# Designing a minibinder against a DNA ligase D 3'-phosphoesterase domain

The target was a DNA ligase D 3'-phosphoesterase domain-containing protein.

Target sequence: MPIFVIQEHHARSNHWDFRLEKNKKLKSWAITKTPPKSKNVKRLAIQTPDHPYSYRNFEGEIKEGYGKGIVKIWDKGKYELDSWKKDKIVFHLNGNKLKGKYVLLKTNYGKAKNGWLFFKIK

Starting binder sequence: QELLSVEEAIEIIREAFPFLERIVPDEEEFRELAEQAVEYYAPRYDEEVRREFYRVMEEYMEERRRRQ

The predicted pose of the binder on its target:
């Protein structure tokens, strides 16, 4: 089963990086509020560049650039893919914090073509 | 990131608000999504620009309330 990881990034502004293993890379989204543990919570998730698979366990200090700050693993586990479509990804998370059925739904607004909604449905 | 001017980043935020409002019409839920959009872009800029991002959001919230 492929892995997921959520890395909490304590920087100038705190955020969580949600990552799904796909084809030996980490598909990645930045979320600026606590990832959704319960239904009816919707989070904006901004898709960011893929990371190498080796980044899945990273914790520590980033010393330079925009992302300068401290990274800690907030959650990790396996996920089961239901479907992966261009604009909609449906999957089951089995983490320590996030468990259940989740959706990443690509939104269609303005210049922000990398915007998605991330939420739990079961 | 250095590719976006302040003006371009603010415009992205302004364009996002109507779409977010359509998806989540409840005022409190919309405000949470709008804040998340602002918080993604604003930290790339200095404090004065950051305040402008939040001001733009608050103006939209005021406009929204007047439409109700």
């Amino acid at each position: 089963m492929p892995i997921f990881v959520i890395q909490e990034h304590h920087a100038r502004s705190n955020h969580w990086d949600f990552r799904l293993e796909k084809n030996k890379k980490l598909k990645s989204w930045a979320i600026t509020k606590t990832p959704p543990k319960s239904k009816n919570v919707k989070r904006l998730a901004i898709q960011t560049p893929d990371h190498p698979y080796s980044y899945r366990n990273f914790e520590g200090e980033i010393k330079e650039g925009y992302g300068k700050g401290i990274v800690k693993i907030w959650d990790k586990g396996k996920y089961e893919l239901d479907s992966w479509k261009k604009d909609k990804i449906v999957f089951h998370l089995n983490g320590n914090k996030l468990k259940g059925k989740y959706v990443l739904l690509k939104t269609n607004y303005g210049k922000a073509k990398n915007g998605w909604l991330f939420f739990k449905i079961k | 990131q250095e590719l976006l001017s302040v003006e371009e980043a603010i415009e992205i935020i302004r364009e996002a608000f109507p779409f977010l409002e359509r998806i989540v019409p409840d005022e409190e839920e919309f405000r949470e999504l709008a804040e998340q959009a602002v918080e993604y872009y604003a930290p790339r800029y200095d404090e004065e620009v950051r305040r402008e991002f939040y001001r733009v959001m608050e103006e939209y919230m005021e406009e929204r309330r007047r439409r109700q």

All structures and outcomes here were computed by a prediction model rather than measured, and real binding may differ.

## The two binding helices and the adjoining loop

Should the binder carry Q36N, the prediction ran, its affinity would fall below that of the starting design. Binder Q36, in helix 2, had rested against target K33, R43 and L44 and hydrogen-bonded to the L44 backbone. The variant could not be placed reliably on the target. Asparagine keeps the amide but is one carbon shorter, so it may have failed to reach that backbone. The starting design remained the running best.

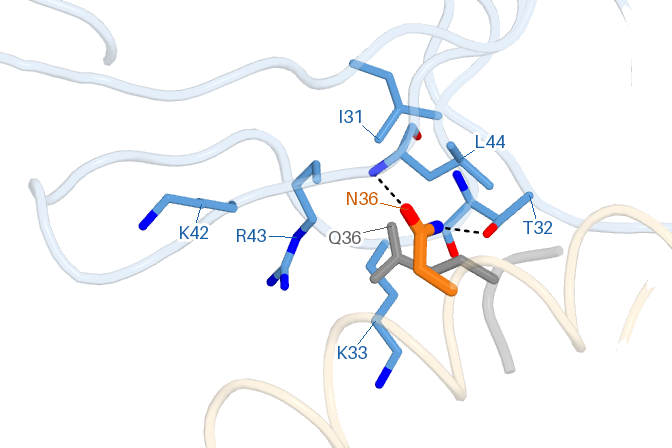
Q36N near target K33, R43 and L44, with the old side chain gray, the new one orange and target residues blue. The close-ups each come from a single predicted structure, whose polar contacts are dashed; some don't hold up in repeat predictions, and the text doesn't count them.

The variant combining F19N and Q36R, set against the running best, was a far weaker predicted binder. Binder F19, in helix 1, had lain against target Y109, so this pair replaced both an aromatic contact and the hydrogen-bonding glutamine. No dependable binding arrangement emerged. Arginine may have been repelled by target K33 and R43, but the two effects could not be separated, and neither change was kept.

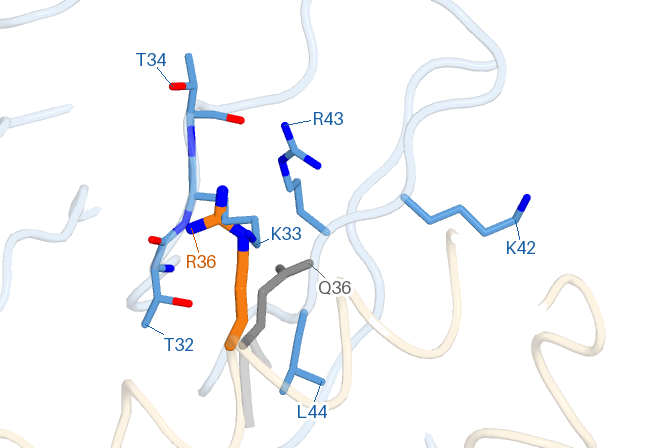
Q36R laid onto the earlier design's pose, beside target K33, R43 and L44.

The model indicated that A37R greatly weakened the interface. Binder A37, in helix 2, had only grazed target L44, and the variant's position on the target was uncertain. A long, charged side chain probably fitted poorly beside that leucine, so even a residue with little contact may need to stay small. Alanine was retained.

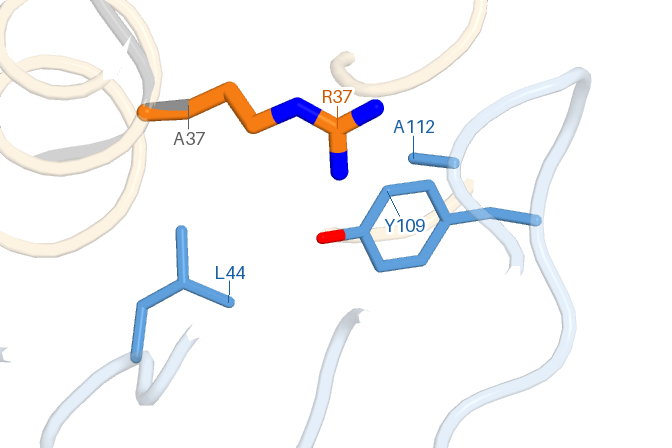
A37R laid onto the earlier design's pose, with target L44, Y109 and A112.

When binding was computed for R44T, the result was a loss relative to the running best. Binder R44, in the loop after helix 2, had leaned on target Y66. Arginine can lay its long chain and flat tip along an aromatic ring, which short, branched threonine probably could not reproduce. The variant had no trustworthy docked structure and was dropped.

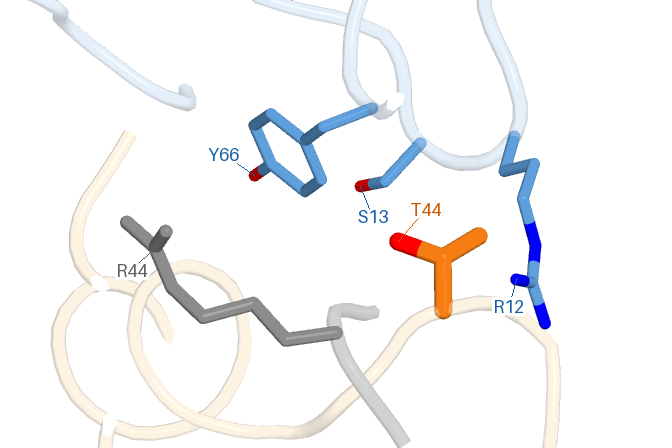
R44T laid onto the earlier design's pose, near target R12, S13 and Y66.

With I12M, the binder was expected to grip the target about as well as before. Binder I12, in helix 1, had nestled against target K111 and A112. Methionine only brushed A112, and binder E15 lost its hydrogen bond to the target K111 backbone. The thinner contacts did not explain the unchanged outcome, although the position appeared to tolerate another hydrophobic side chain of similar size. Isoleucine stayed.

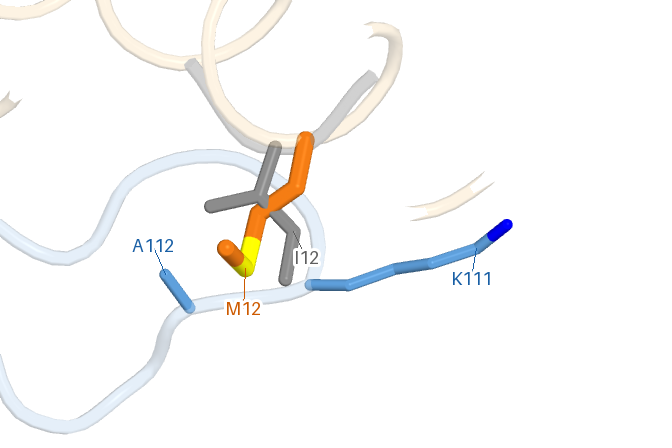
I12M beside target K111 and A112.

Should the binder carry P43A, its affinity was predicted to rise. Binder P43, at the end of helix 2, had sat against target S13, whereas alanine lightly touched both S13 and Y66. Nearby, binder E39 gained a hydrogen bond to target T32, and the backbone of binder Y45 gained one to target R12. Removing proline's rigid ring may have let this end of the helix settle more favorably. This variant became the running best.

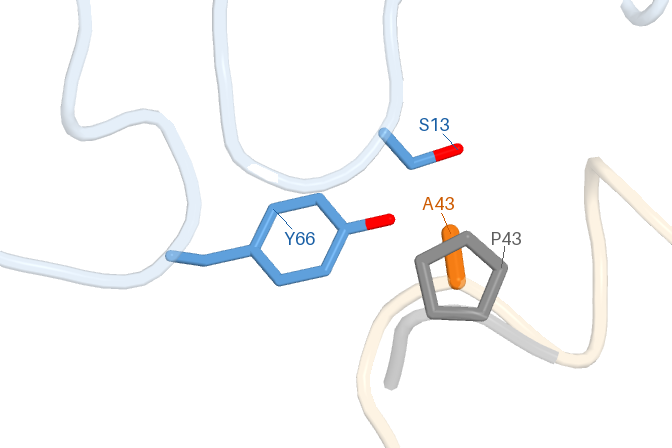
P43A beside target S13 and Y66.

## The rim of the interface and the target's basic patch

The P18R variant, compared with the new running best, was a weaker binder in the model. Neither residue at this helix 1 position made lasting contact with the target. Binder L33 gained contact with target K42, and binder R50 no longer lay near the like-charged target R12. However, the hydrogen bonds from binder E15 to target K111 and from binder Y45 to target R12 disappeared. The effect was presumably indirect, perhaps through the shape of helix 1, and proline was kept.

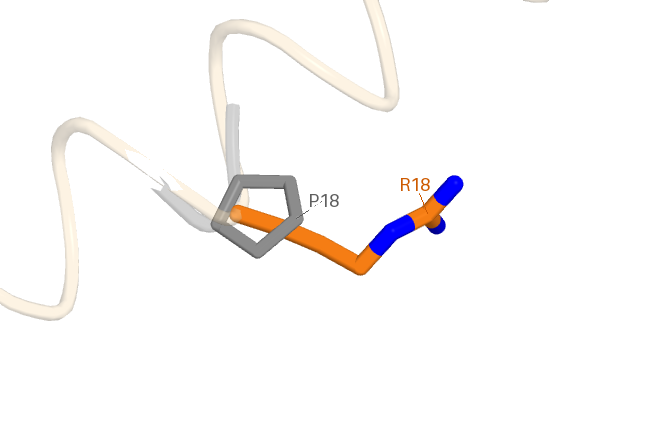
P18R, with no target residue close enough to be drawn.

According to the model, E35Q and Q36L together weakened the interface severely. In helix 2, binder E35 had made slight contact with target K33, while binder Q36 held its hydrogen bond to the target L44 backbone. The pair removed a negative charge beside a lysine and the amide needed for that bond. Either loss could have contributed, and the variant, which found no convincing placement, was discarded.

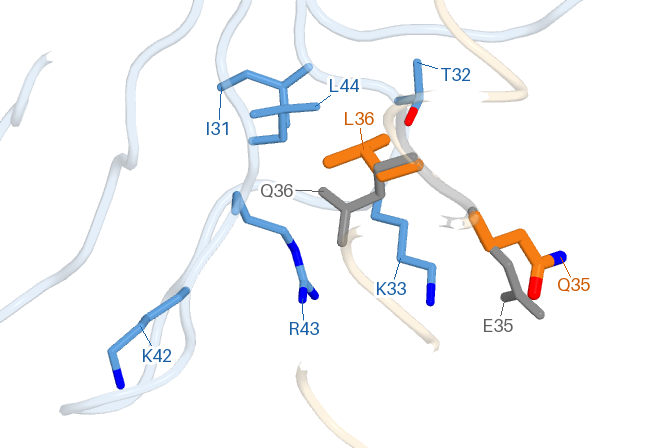
E35Q and Q36L laid onto the earlier design's pose, near target K33, R43 and L44.

For R50Y, the binding prediction showed parity with the running best. Binder R50, in helix 3, had placed its positive charge near target R12. Tyrosine removed that pairing but formed no persistent contact of its own. Meanwhile, target T32 lost its hydrogen bond with binder E39 and gained one with the backbone of binder Q36. These shifts may have roughly cancelled, and the change was not adopted.

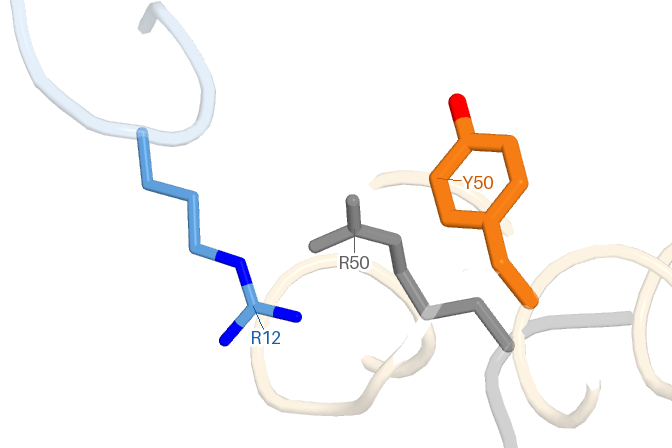
R50Y near target R12.

With E32M, the binder's modelled grip on the target worsened. Binder E32, in helix 2, had formed a salt bridge with target R43 in the starting design, though in the running best it only skimmed target K33. Methionine touched both lightly. Binder L20 gained contact with target Y109, and the binder Q36 backbone bonded to target T32, but binder I12 and E15 lost their hold on target G110, K111 and A112. A negative charge near the basic patch may have helped orient the binder. Glutamate remained.

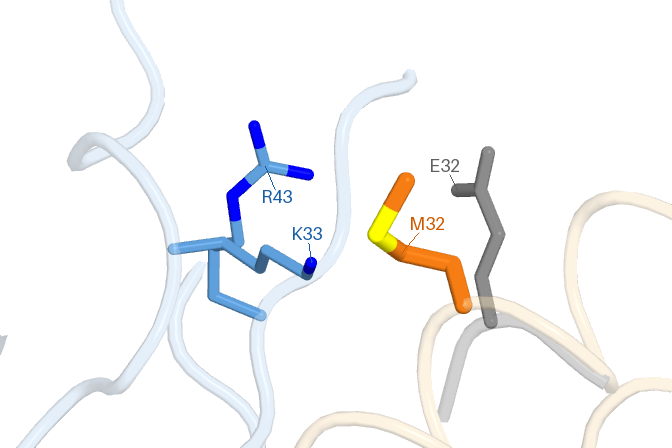
E32M beside target K33 and R43.

## The flanking target loops

Should the binder carry both I12W and A43W, its affinity was expected to fall. Binder I12 had contacted target A112, while on the other flank binder A43 had just reached target S13 and Y66. With both tryptophans, the model could not settle on a bound arrangement. Their large rings may have crowded either site or both, and the pair was rejected.

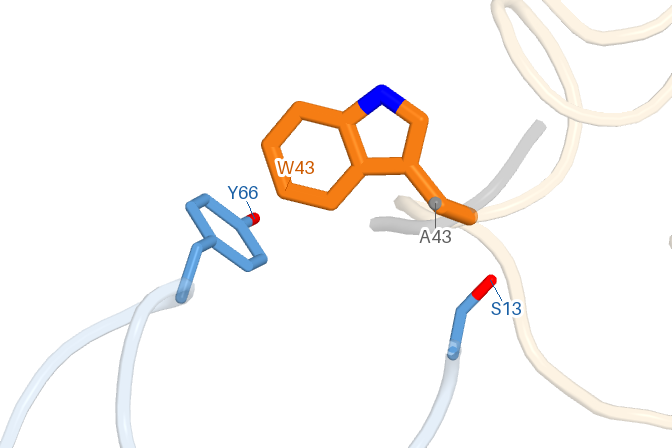
A43W beside target S13 and Y66.

The D46Y variant, set against the running best, was predicted to bind far more weakly. Binder D46, in the loop after helix 2, had made only glancing contact with target R12, and the variant could not be docked with confidence. So little contact did not explain so large a loss. Aspartate might have complemented the arginine's charge or supported the binder's own loop, and it was left in place.

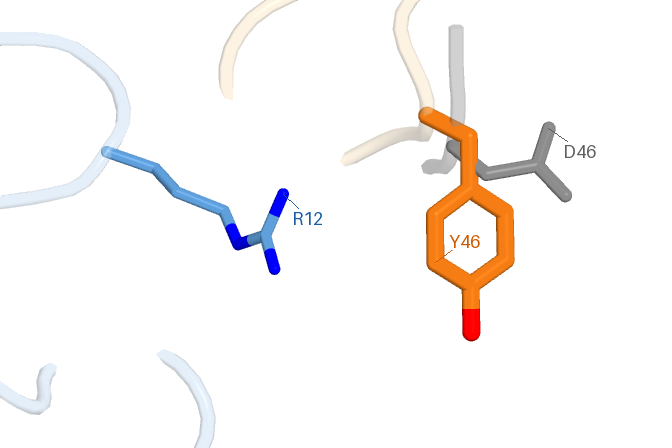
D46Y near target R12.

## Helix 2 against the target's strands

The model suggested that Y40V sharply weakened the interface. Binder Y40 had covered target A30 and I46, both nonpolar strand residues, whereas the variant lacked a reliable binding position. Valine is also hydrophobic, but it was probably too short to span the same surface, and its branched shape is less suited to a helix. Tyrosine was retained.

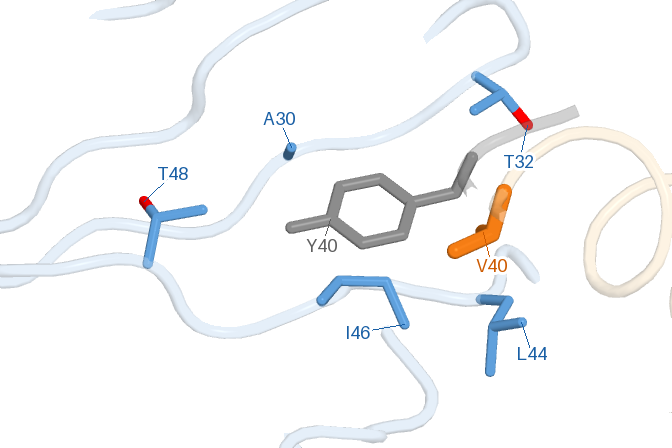
Y40V among target A30, T32, L44, I46 and T48.

Binding was next modelled for L33M, and the result was a loss against the running best. Binder L33 had fitted against target R43, L44 and L117. Methionine kept those partners and added target K42. Binder E32 also gained firmer contact with target K33 and the binder Q36 backbone bonded to target T32, while binder E15 lost contact with target G110. The contacts alone did not account for the decline, but leucine's less flexible shape may have fitted better. L33 stayed.

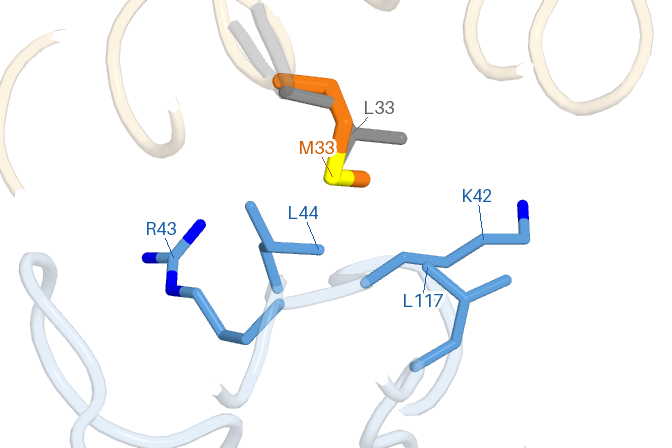
L33M beside target K42, R43, L44 and L117.

With Q36L alone, the binder was predicted to grip the target far worse. Glutamine's contacts with target K33, R43 and L44 gave way to an uncertain placement, and the change was dropped. Q36L was therefore sufficient for a large loss without E35Q. Leucine cannot hydrogen-bond through its side chain, asparagine is shorter, and arginine is longer and charged, so every variant here was consistent with a need for an amide reaching the target L44 backbone.

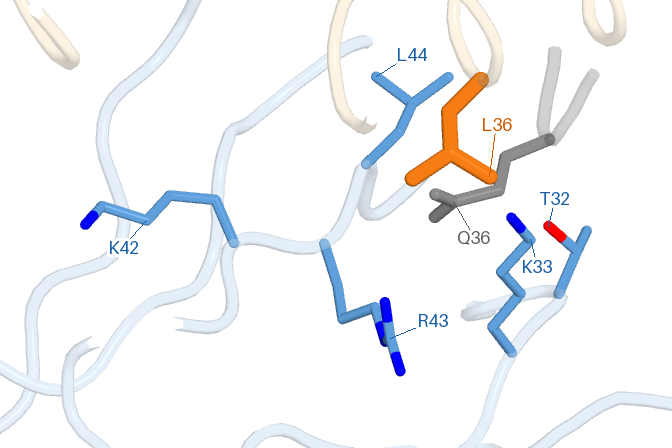
Q36L near target K33, R43 and L44.

## Helix 1 and the target loop around T107

Should the binder carry A16L and I23L, its computed affinity would rise greatly. In helix 1, binder A16 had touched target Y109, and its replacement leucine lay against target T107. Binder I23 had only brushed target T107 and L117, whereas L23 sat firmly on L117. Added bulk at one position and different branching at the other probably improved the nonpolar fit, although neither change was tested alone. Both joined P43A in the running best.

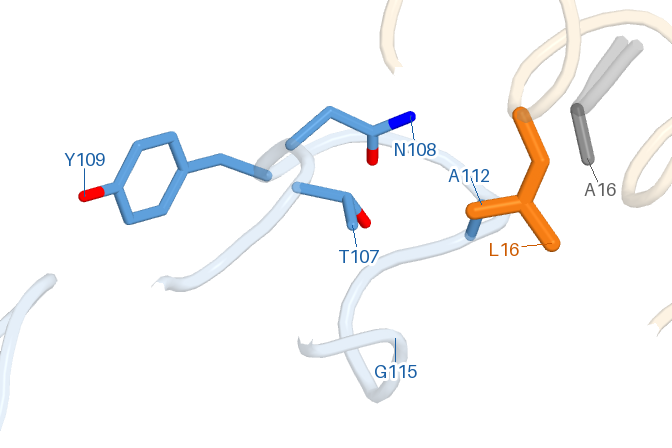
A16L among target T107, N108, Y109, A112 and G115.

The variant with E11A and F19G, set against that running best, was a stronger predicted binder. Binder position 11 made no sustained target contact before or after. Binder F19 had by now rested on target T107 and N108, which glycine scarcely reached, but binder R22 gained a hydrogen bond to the T107 backbone. Removing the ring may have let helix 1 approach the loop differently, while alanine may have stabilized the helix. Their contributions were not separated, and both were kept.

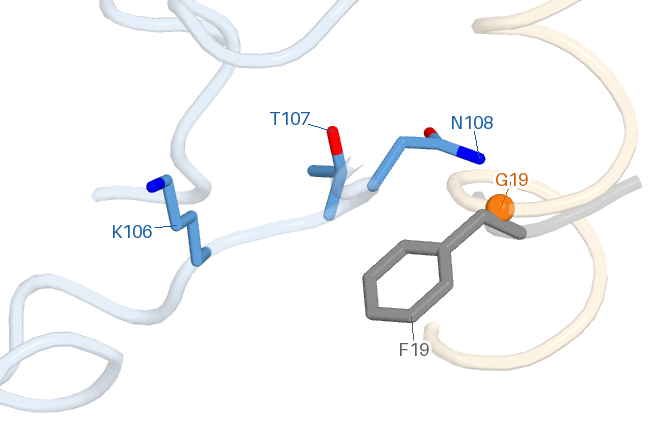
F19G beside target K106, T107 and N108.

## The whole interface

The best design overall carried E11A, A16L, F19G, I23L and P43A. It was predicted to bind far better than the starting design, and its interface was modelled with confidence.

Final binder sequence: QELLSVEEAIAIIRELFPGLERLVPDEEEFRELAEQAVEYYAARYDEEVRREFYRVMEEYMEERRRRQ

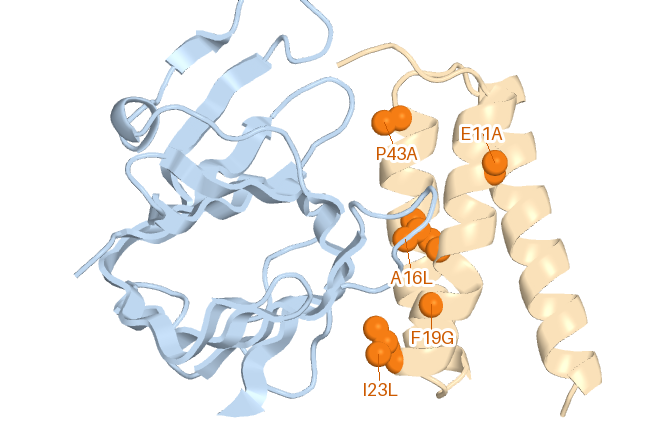
The final complex, with the target pale blue, the binder pale orange and side chains that differ from the start as orange spheres.

Against the target's strands, the predictions favored a helix with closely matched side chains. It carried leucine at binder position 33 against target K42, R43, L44 and L117, glutamine at 36 to bond with the target L44 backbone, a small residue at 37, and an aromatic ring at 40 over target A30, T32 and I46. In the final model, binder Y41 also touched target I46, and binder E29 formed a salt bridge with target K42, though neither position was varied. At the helix's end, alanine was preferred to proline at 43, and arginine to threonine at 44 beside target Y66.

Along helix 1, the predictions favored medium-sized hydrophobic residues combined with hydrogen bonds to the target backbone. Binder I12 and L16 met target A112, binder L20 met target T107, and binder L23 reached target L105, T107 and L117. Binder E15 bonded to the backbone of target K111 and A112, and binder R22 to that of target T107. Support for leucine at 16 and 23, and for alanine at 11 with glycine at 19, came only from paired changes.

The predictions argued most strongly against putting leucine at binder position 36, arginine at 37, valine at 40 or tyrosine at 46. They also favored keeping binder P18 and the acidic E32 despite little or no direct contact, and avoiding methionine at 33 or tryptophans at both 12 and 43.